A nanobody against a VapC family toxin

A glutamate on a target helix places a negative charge beside a largely nonpolar patch of tryptophans, cysteines, leucines and prolines. This site belongs to a type II toxin-antitoxin system VapC family toxin from Synechococcaceae, possibly one domain of it, and the binder is a nanobody. All structures and binding effects here are computed predictions, not measurements.

Target: MKLLLDSHVLLWWWCCPALLSSKVQALLQALDQPVVVSAATLWELSRAVENGELPELAPVVWELPQLVLDEGFAILAIHAQHSLLAGQWHTRGKHPQPDAADRCLLAQAQSEGLSLVSSDLALRGHGVPVIW

Starting nanobody: QVQLVESGGGLVQAGGSLRLSCGASGTFSDISIVGWYRQASGKQRELVASIFLRGIALYADSVKGRFTISRDNAKNTVYLQMNSLKPEDTAVYYCKALILTYENSYHYWGQGTQVTVSS

Predicted structure:
């Protein structure tokens, strides 16, 4: 089982682990399964810094990939097929649409056989395992 | 609901050291990120250092190697150790707390403490 983290999960792991379920905390502490962070998550964090939502991360925006690697996590690039699948996601689902970053995560999880780690109910029911 | 109180500022000669403290009180969950900011006269407030609850410390380029941020969760206090101080470090230093919840983020500022570095 390989785990793909939602952007909030990575931020909470660093800043407020108590917001993670006990199950997710145990998974991230043990690292018995591979943990993956999407390049889409890095984009979301970088945007939040630029927009003033996370100014405290501004000094290390360019070091975020190394912080991820230091946790023992891997970084998953966004391939063209991930982008195309995310773009077609609305036509494949009947639920209200997840946002663009969420669709990228769903597409990557489906394409790469990953389990998505997220508390966001909007990600459930899209044919991707969601752990919380 | 969070009150932040800075202390430890003062007048110091260039090359000297000061340790700033930021004590938190009130009703709150754990503070997710604490940042130290400074504002020199006539300039915009700038981030100097920040520290995550899990202990990851981050620094602005201008202070790397000279300043060290640390936190003591038992005392609910964050420290900024400032070494090799320069006149350019003269500013009012502010502590800021960020508290994350599932739904929101909450931002709290302290009142500030003056640091003056004489040449």
């Amino acid at each position: 089982m390989k785990l793909l983290l939602d952007s909030h999960v990575l931020l909470w792991w660093w800043c407020c682990p108590a917001l993670l379920s006990s199950k997710v905390q145990a998974l991230l502490q043990a690292l018995d399964q591979p943990v993956v962070v999407s390049a889409a998550t890095l984009w979301e964090l970088s945007r939040a810094v630029e927009n003033g939502e996370l100014p405290e991360l501004a000094p290390v925006v360019w070091e975020l990939p190394q912080l991820v690697l230091d946790e023992g996590f891997a970084i998953l690039a966004i391939h063209a097929q991930h982008s195309l699948l995310a773009g077609q996601w609305h036509t494949r689902g009947k639920h209200p649409q997840p946002d663009a970053a969420d669709r990228c995560l769903l597409a990557q999880a489906q394409s790469e056989g990953l389990s998505l780690v997220s508390s966001d109910l909007a990600l459930r029911g899209h044919g991707v395992p969601v752990i919380w | 609901q969070v009150q932040l109180v800075e202390s430890g500022g003062g007048l110091v000669q260039a090359g000297g050291s000061l340790r700033l403290s930021c004590g938190a009180s009130g009703t709150f969950s754990d503070i997710s990120i604490v940042g130290w900011y400074r504002q020199a006269s006539g300039k915009q407030r700038e981030l100097v250092a920040s520290i995550f609850l899990r202990g990851i410390a981050l620094y602005a380029d201008s202070v790397k190697g000279r300043f060290t941020i640390s936190r003591d969760n038992a005392k609910n206090t964050v420290y900024l150790q400032m070494n090799s101080l320069k006149p350019e470090d003269t500013a009012v230093y502010y502590c800021k707390a960020l508290i994350l919840t599932y739904e929101n983020s909450y931002h709290y500022w302290g009142q500030g403490t003056q640091v003056t570095v004489s040449s």

Numbering runs sequentially along each chain, without an antibody scheme. The glutamate is target E56, contacted at the outset by binder I33, Y37, L47, S50 and K96. The binder's CDR2 lies against target W13, W14, C15 and P17, and its CDR3 reaches target L11, W12 and L19. Each variant mutates the incumbent, the best design so far, and is compared with it.

The predicted consequence of Y102L, in CDR3, is weakened binding. Leucine still rests against target W12 and L19 but loses tyrosine's hydrogen bond to the L19 backbone. Elsewhere, binder Y37 loses its hydrogen bond to target E56, and binder K96 stops packing against it. Any of these losses could contribute. The starting design remains the incumbent.

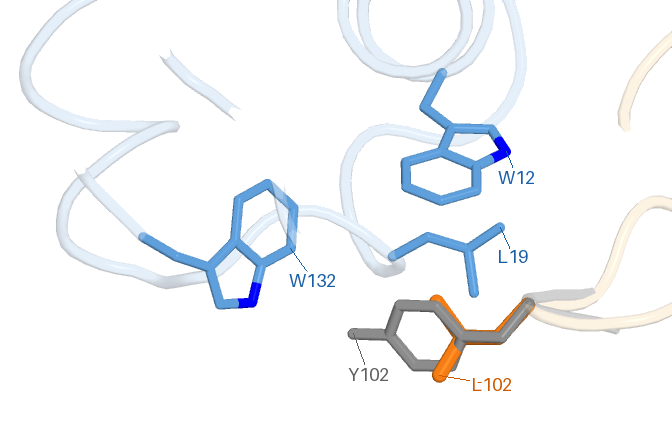
Y102L beside target W12, L19 and W132, with the old side chain gray, the new one orange and target residues blue. In every panel, a dashed line is a polar contact in that particular model; the description keeps to bonds found in a majority of the models.

In the variant with L98K and Y102H, both in CDR3, modelled recognition of the target is better. Binder L98 only grazes target L54 and E56, whereas lysine packs against E56, forms a salt bridge with it and hydrogen-bonds to the backbone of target E53. Histidine preserves tyrosine's contacts. The same Y37 and K96 contacts disappear as before, so their loss need not be costly. The new charge pairing is a plausible explanation, but the mutations arrive together, and both enter the incumbent.

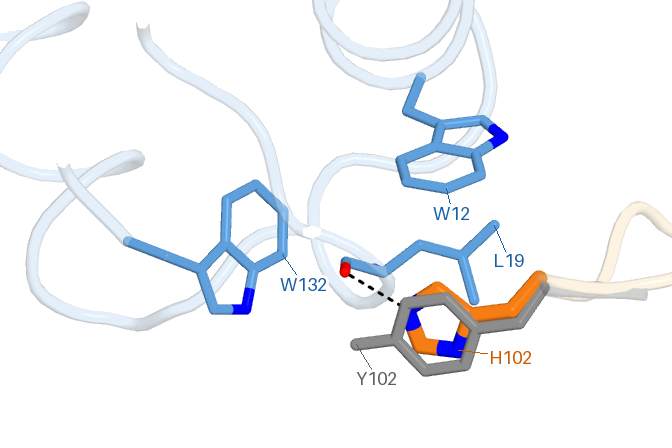
Y102H beside target W12, L19 and W132.

Given R54L, in CDR2, the model expects greatly diminished binding. Arginine lies along target W13, W14 and P17 and forms a salt bridge with E71, while its backbone hydrogen-bonds to that of W14. Leucine retains only the P17 contact. The pocket seems to suit a long side chain that can cover aromatic rings and end in a positive charge, and R54 stays.

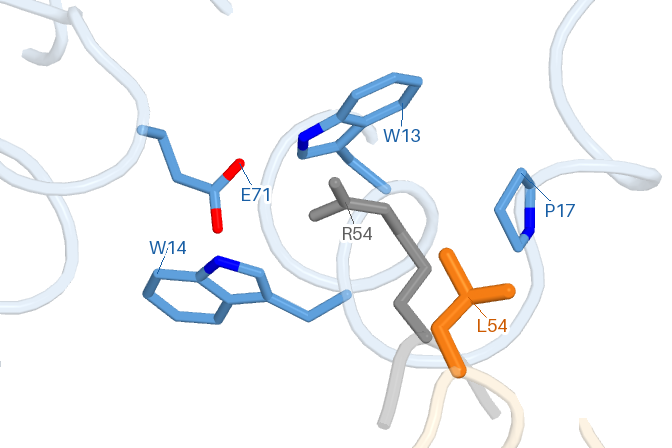
R54L beside target W13, W14, P17 and E71.

Variant S32D, in CDR1, shows a large loss in predicted affinity. Serine touches target C15, and aspartate touches both C15 and C16, while binder L100 shifts from target L11 to C16. A carboxylate with no charged partner is expensive to strip of water, which may outweigh the added contact. Serine is kept.

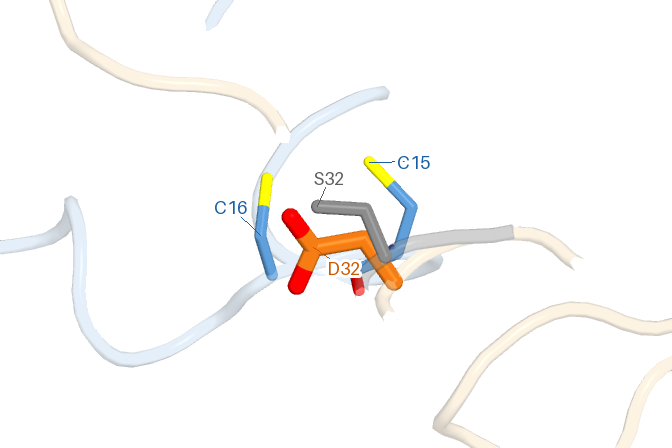
S32D beside target C15 and C16.

The computed consequence of T101Q, in CDR3, is much weaker binding. Threonine only brushes target W12 and L19, yet with glutamine the model cannot place the binder reliably. Such slight contacts do not explain the result, though threonine might help shape the loop. It stays.

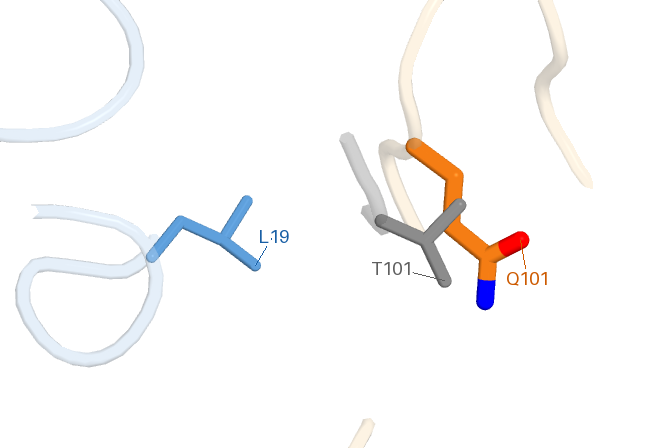
T101Q beside target L19, with the variant laid onto the earlier design's pose.

In the variant with S32F and R54W, predicted recognition is far poorer. Large rings replace the small serine beside target C15 and the arginine that reaches target E71, and no dependable arrangement of the complex emerges. Crowding and loss of the salt bridge are both plausible, but cannot be separated. Neither mutation is kept.

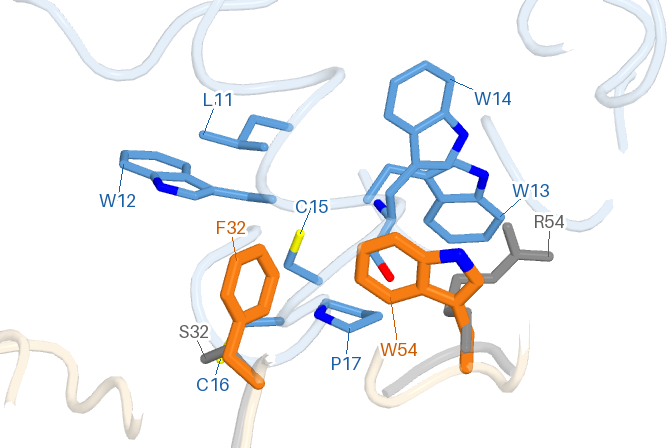
S32F and R54W near target L11, W12, W13, W14, C15, C16 and P17, with the variant laid onto the earlier design's pose.

Given I33R and R54H, the expected binding is sharply diminished. Binder I33, in CDR1, contacts target C15 and E56, so an arginine there might seem a natural partner for the glutamate. Histidine at 54, however, is shorter than arginine and mostly neutral, a poor substitute beside target E71. The binder's position becomes uncertain, either mutation could be responsible, and the incumbent stands.

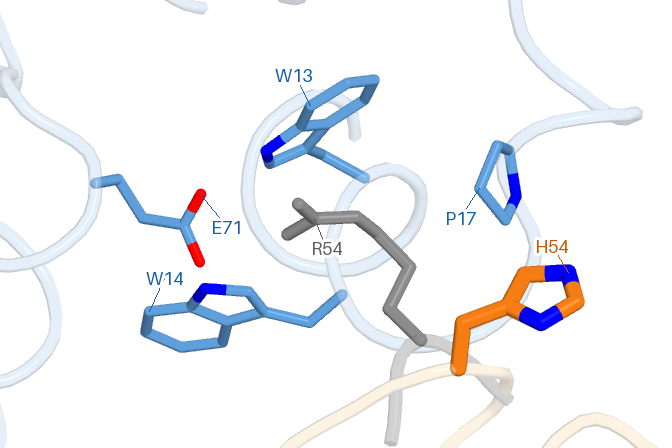
R54H beside target W13, W14, P17 and E71, with the variant laid onto the earlier design's pose.

The variant combining S50E and F52Y, in CDR2, shows a large loss in modelled affinity. In the incumbent, S50 hydrogen-bonds to the backbone of target E56, and F52 sits against target W14, C15 and L57. The variant docks differently, with the new glutamate finding no consistent partner and the tyrosine lying on target P59 and V60. Repulsion from E56 could drive the move, as could the added hydroxyl. Both mutations are dropped.

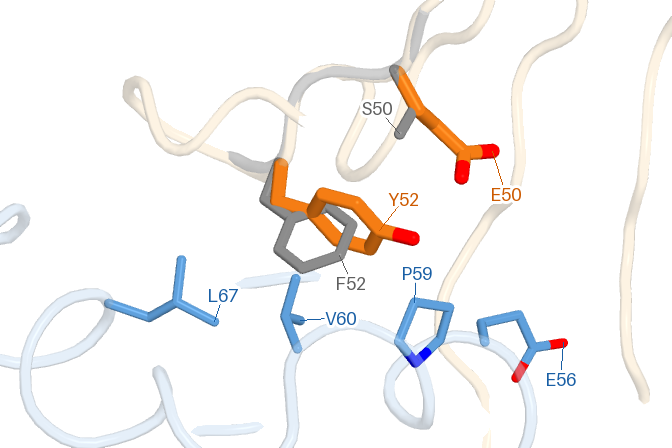
S50E and F52Y near target E56, P59, V60 and L67, with the old binder laid onto the new pose.

The predicted consequence of L100T, in CDR3, is greatly weakened binding. Leucine covers target L11 and C15, while the shorter, more polar threonine touches C16 and L19 instead. Binder S32 gains contact with target C16, but K98 loses its hydrogen bond to target E53. As with S32D, position 100 leaves L11, suggesting that this nonpolar contact matters. Leucine remains.

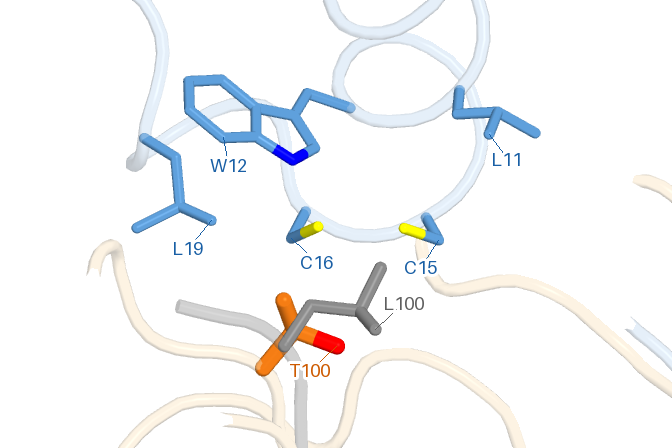
L100T beside target L11, W12, C15, C16 and L19.

In the L58E variant, computed recognition is far poorer. This CDR2 leucine rests on target L57 and V60, and with glutamate the model finds no trustworthy placement. A charge probably suits that greasy surface badly, and the incumbent is unchanged.

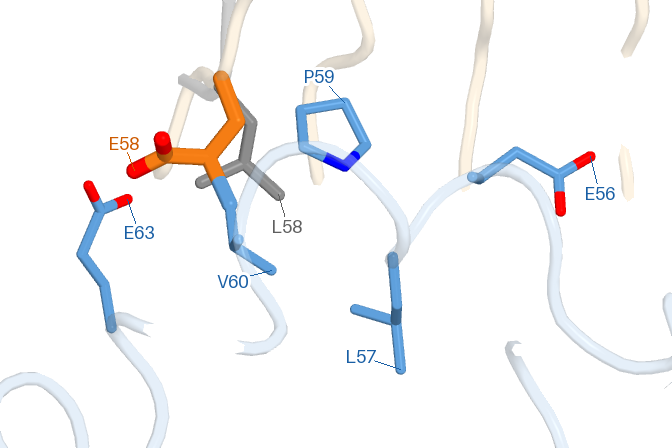
L58E near target E56, L57, P59, V60 and E63.

Given L58F, the model expects essentially unaltered binding. Phenylalanine keeps target L57 and V60 and adds P59 and L67. The patch appears to accept a larger nonpolar group without rewarding the extra contact, so leucine stays.

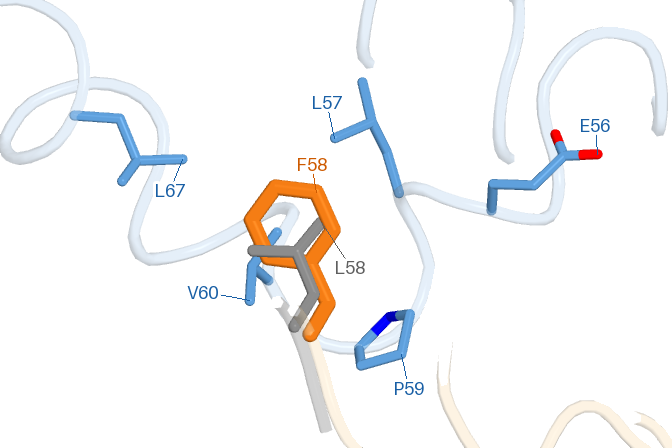
L58F beside target E56, L57, P59, V60 and L67.

Variant L58K shows a large loss in predicted affinity. With lysine in place of the leucine against target L57 and V60, the complex again has no reliable geometry. Since both signs of charge fare badly, the likely problem is charge itself on a nonpolar patch. The mutation is discarded.

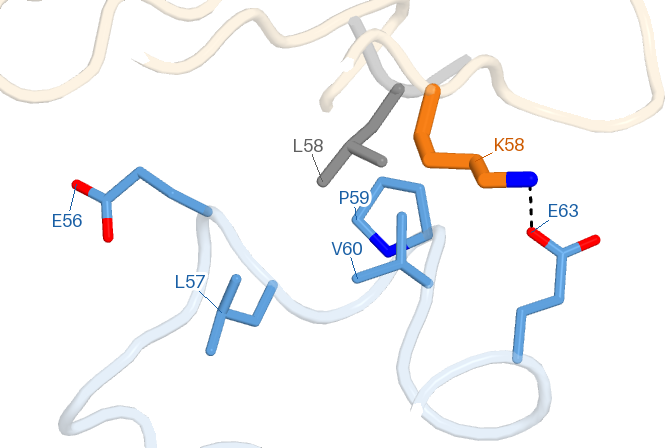
L58K near target E56, L57, P59, V60 and E63.

The modelled consequence of L100Y is strengthened binding. Tyrosine keeps leucine's contacts with target L11 and C15 and extends to C16. Binder F52 gains contact with target E56 and binder L58 with target P59, although K98 stops packing against E56 while retaining its salt bridge. Threonine also reaches C16, so the advantage probably lies in covering it without giving up L11 and C15. Y100 joins the incumbent.

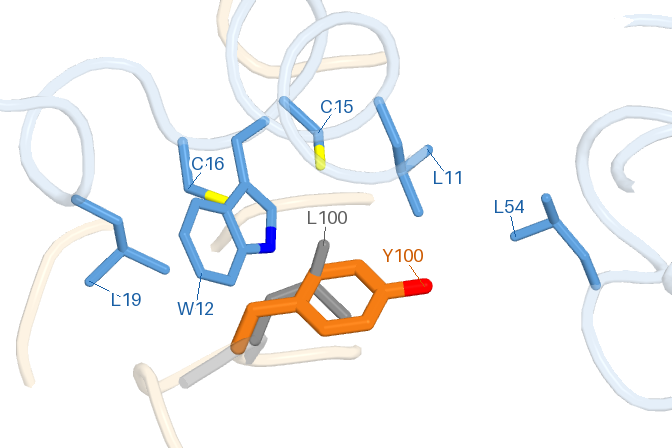
L100Y beside target L11, W12, C15, C16, L19 and L54.

In the L58V variant, predicted recognition is better. Leucine now touches target L57, P59 and V60, and valine touches only the last two. The contacts alone do not explain the gain. Valine keeps the position nonpolar, and its compact, branched shape may fit more easily or steady the strand. V58 is carried forward.

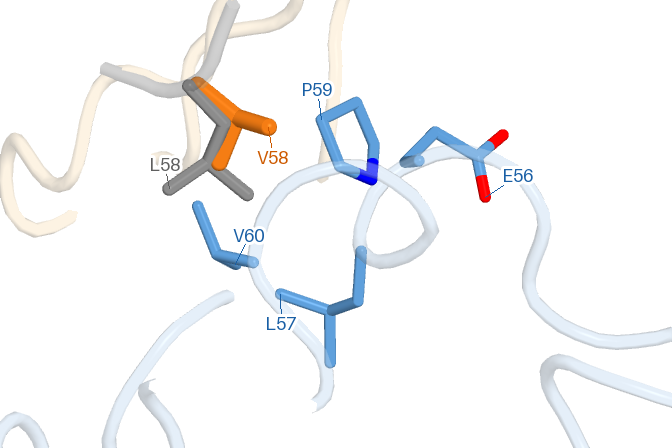
L58V beside target E56, L57, P59 and V60.

Given F52N and K98H, the expected binding is greatly diminished. Asparagine hydrogen-bonds to the backbone of target W14 and touches C15, but gives up phenylalanine's packing against W14, E56 and L57. Histidine contacts and hydrogen-bonds to target E56, without lysine's salt bridge or its bond to target E53. Binder L53 gains target C16, Y100 loses it, and R54 loses its backbone bond to target W14. The new hydrogen bonds apparently cannot repay these losses, though the cost cannot be divided between the mutations. Neither is kept.

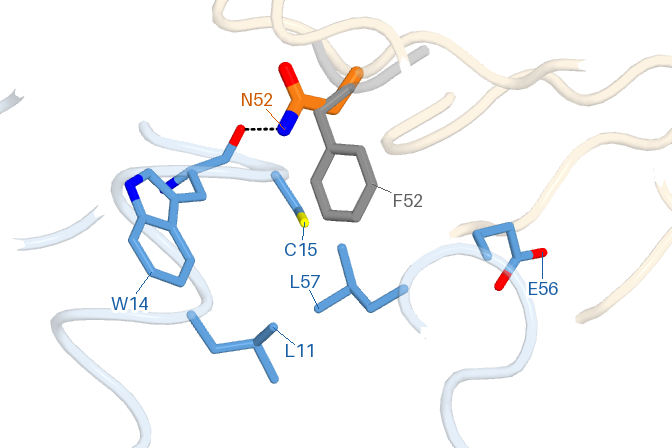
F52N beside target L11, W14, C15, E56 and L57.

Variant H102Y shows no real change in computed affinity. The restored tyrosine lies against target W12 and L19, this time without the hydrogen bond to the L19 backbone. That bond therefore seems dispensable here, and may not by itself explain the Y102L result. The tie also points to L98K as the source of the earlier paired gain, although the background has since changed. H102 stays.

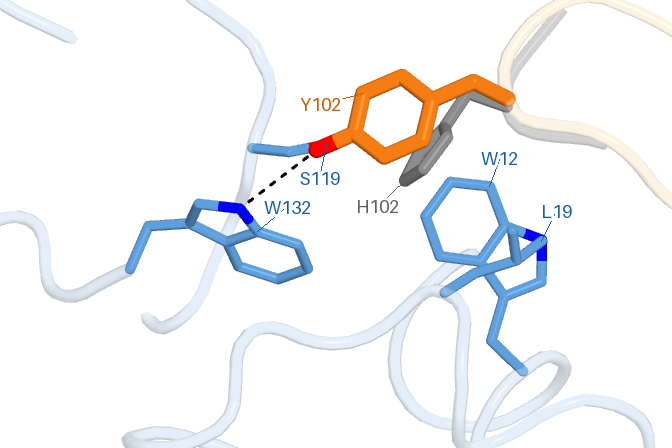
H102Y near target W12, L19, S119 and W132.

The predicted consequence of H102R is preserved binding. Arginine keeps the contact with target W12 and the hydrogen bond to L19, but no longer packs against L19. Histidine, tyrosine and arginine all offer a flat group with polar atoms, which may suit this spot better than leucine does. The incumbent keeps histidine.

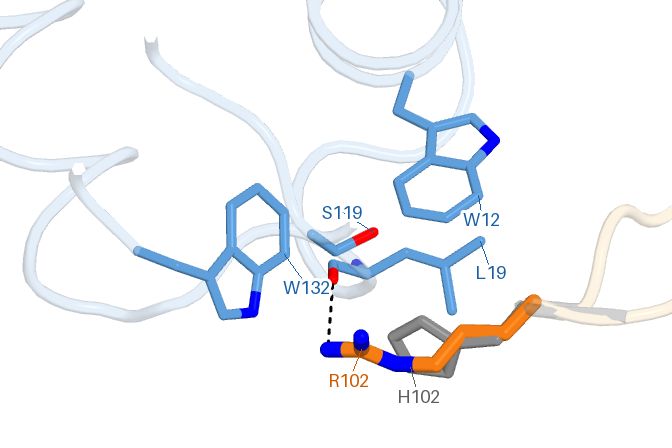
H102R near target W12, L19, S119 and W132.

In the L53S variant, modelled recognition is poorer. This CDR2 leucine leans on target C15. Serine still touches C15 and adds a hydrogen bond to its backbone, while binder S32 gains target C16. Leucine's larger nonpolar surface is probably worth more than a bond that must compete with water, and it is retained.

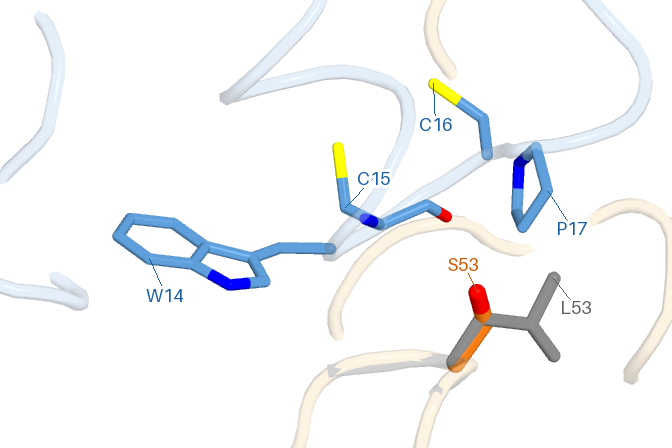
L53S beside target W14, C15, C16 and P17.

The best design overall carries L58V, L98K, L100Y and Y102H. It has a confidently modelled interface and is predicted to bind far better than the starting nanobody.

Final nanobody: QVQLVESGGGLVQAGGSLRLSCGASGTFSDISIVGWYRQASGKQRELVASIFLRGIAVYADSVKGRFTISRDNAKNTVYLQMNSLKPEDTAVYYCKAKIYTHENSYHYWGQGTQVTVSS

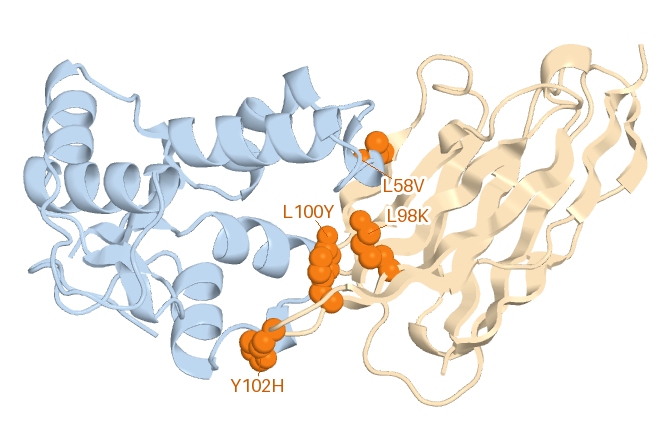
The whole final complex, with the target pale blue, the binder pale orange and side chains that differ from the start as orange spheres.

The predictions favor a binder that meets this target's glutamates with positive charge and covers its nonpolar surface. Binder R54 spans target W13, W14 and P17 to reach E71, while binder K96 and K98 pair with target E56, whose backbone hydrogen-bonds to binder S50. Around target C15, the favored residues are aromatic at binder positions 52 and 100 and aliphatic at 33 and 53, though 33 and 52 are tested only in paired mutations. Position 58 does best with a compact nonpolar side chain against target P59 and V60, and position 102 accepts histidine, tyrosine or arginine beside target W12.

The predictions argue against replacing R54, putting charge at 58 or aspartate at 32, exchanging T101 for glutamine, and shrinking 53 or 100 to small polar residues. On this surface they favor a suitable fit and chemistry over simply adding contacts.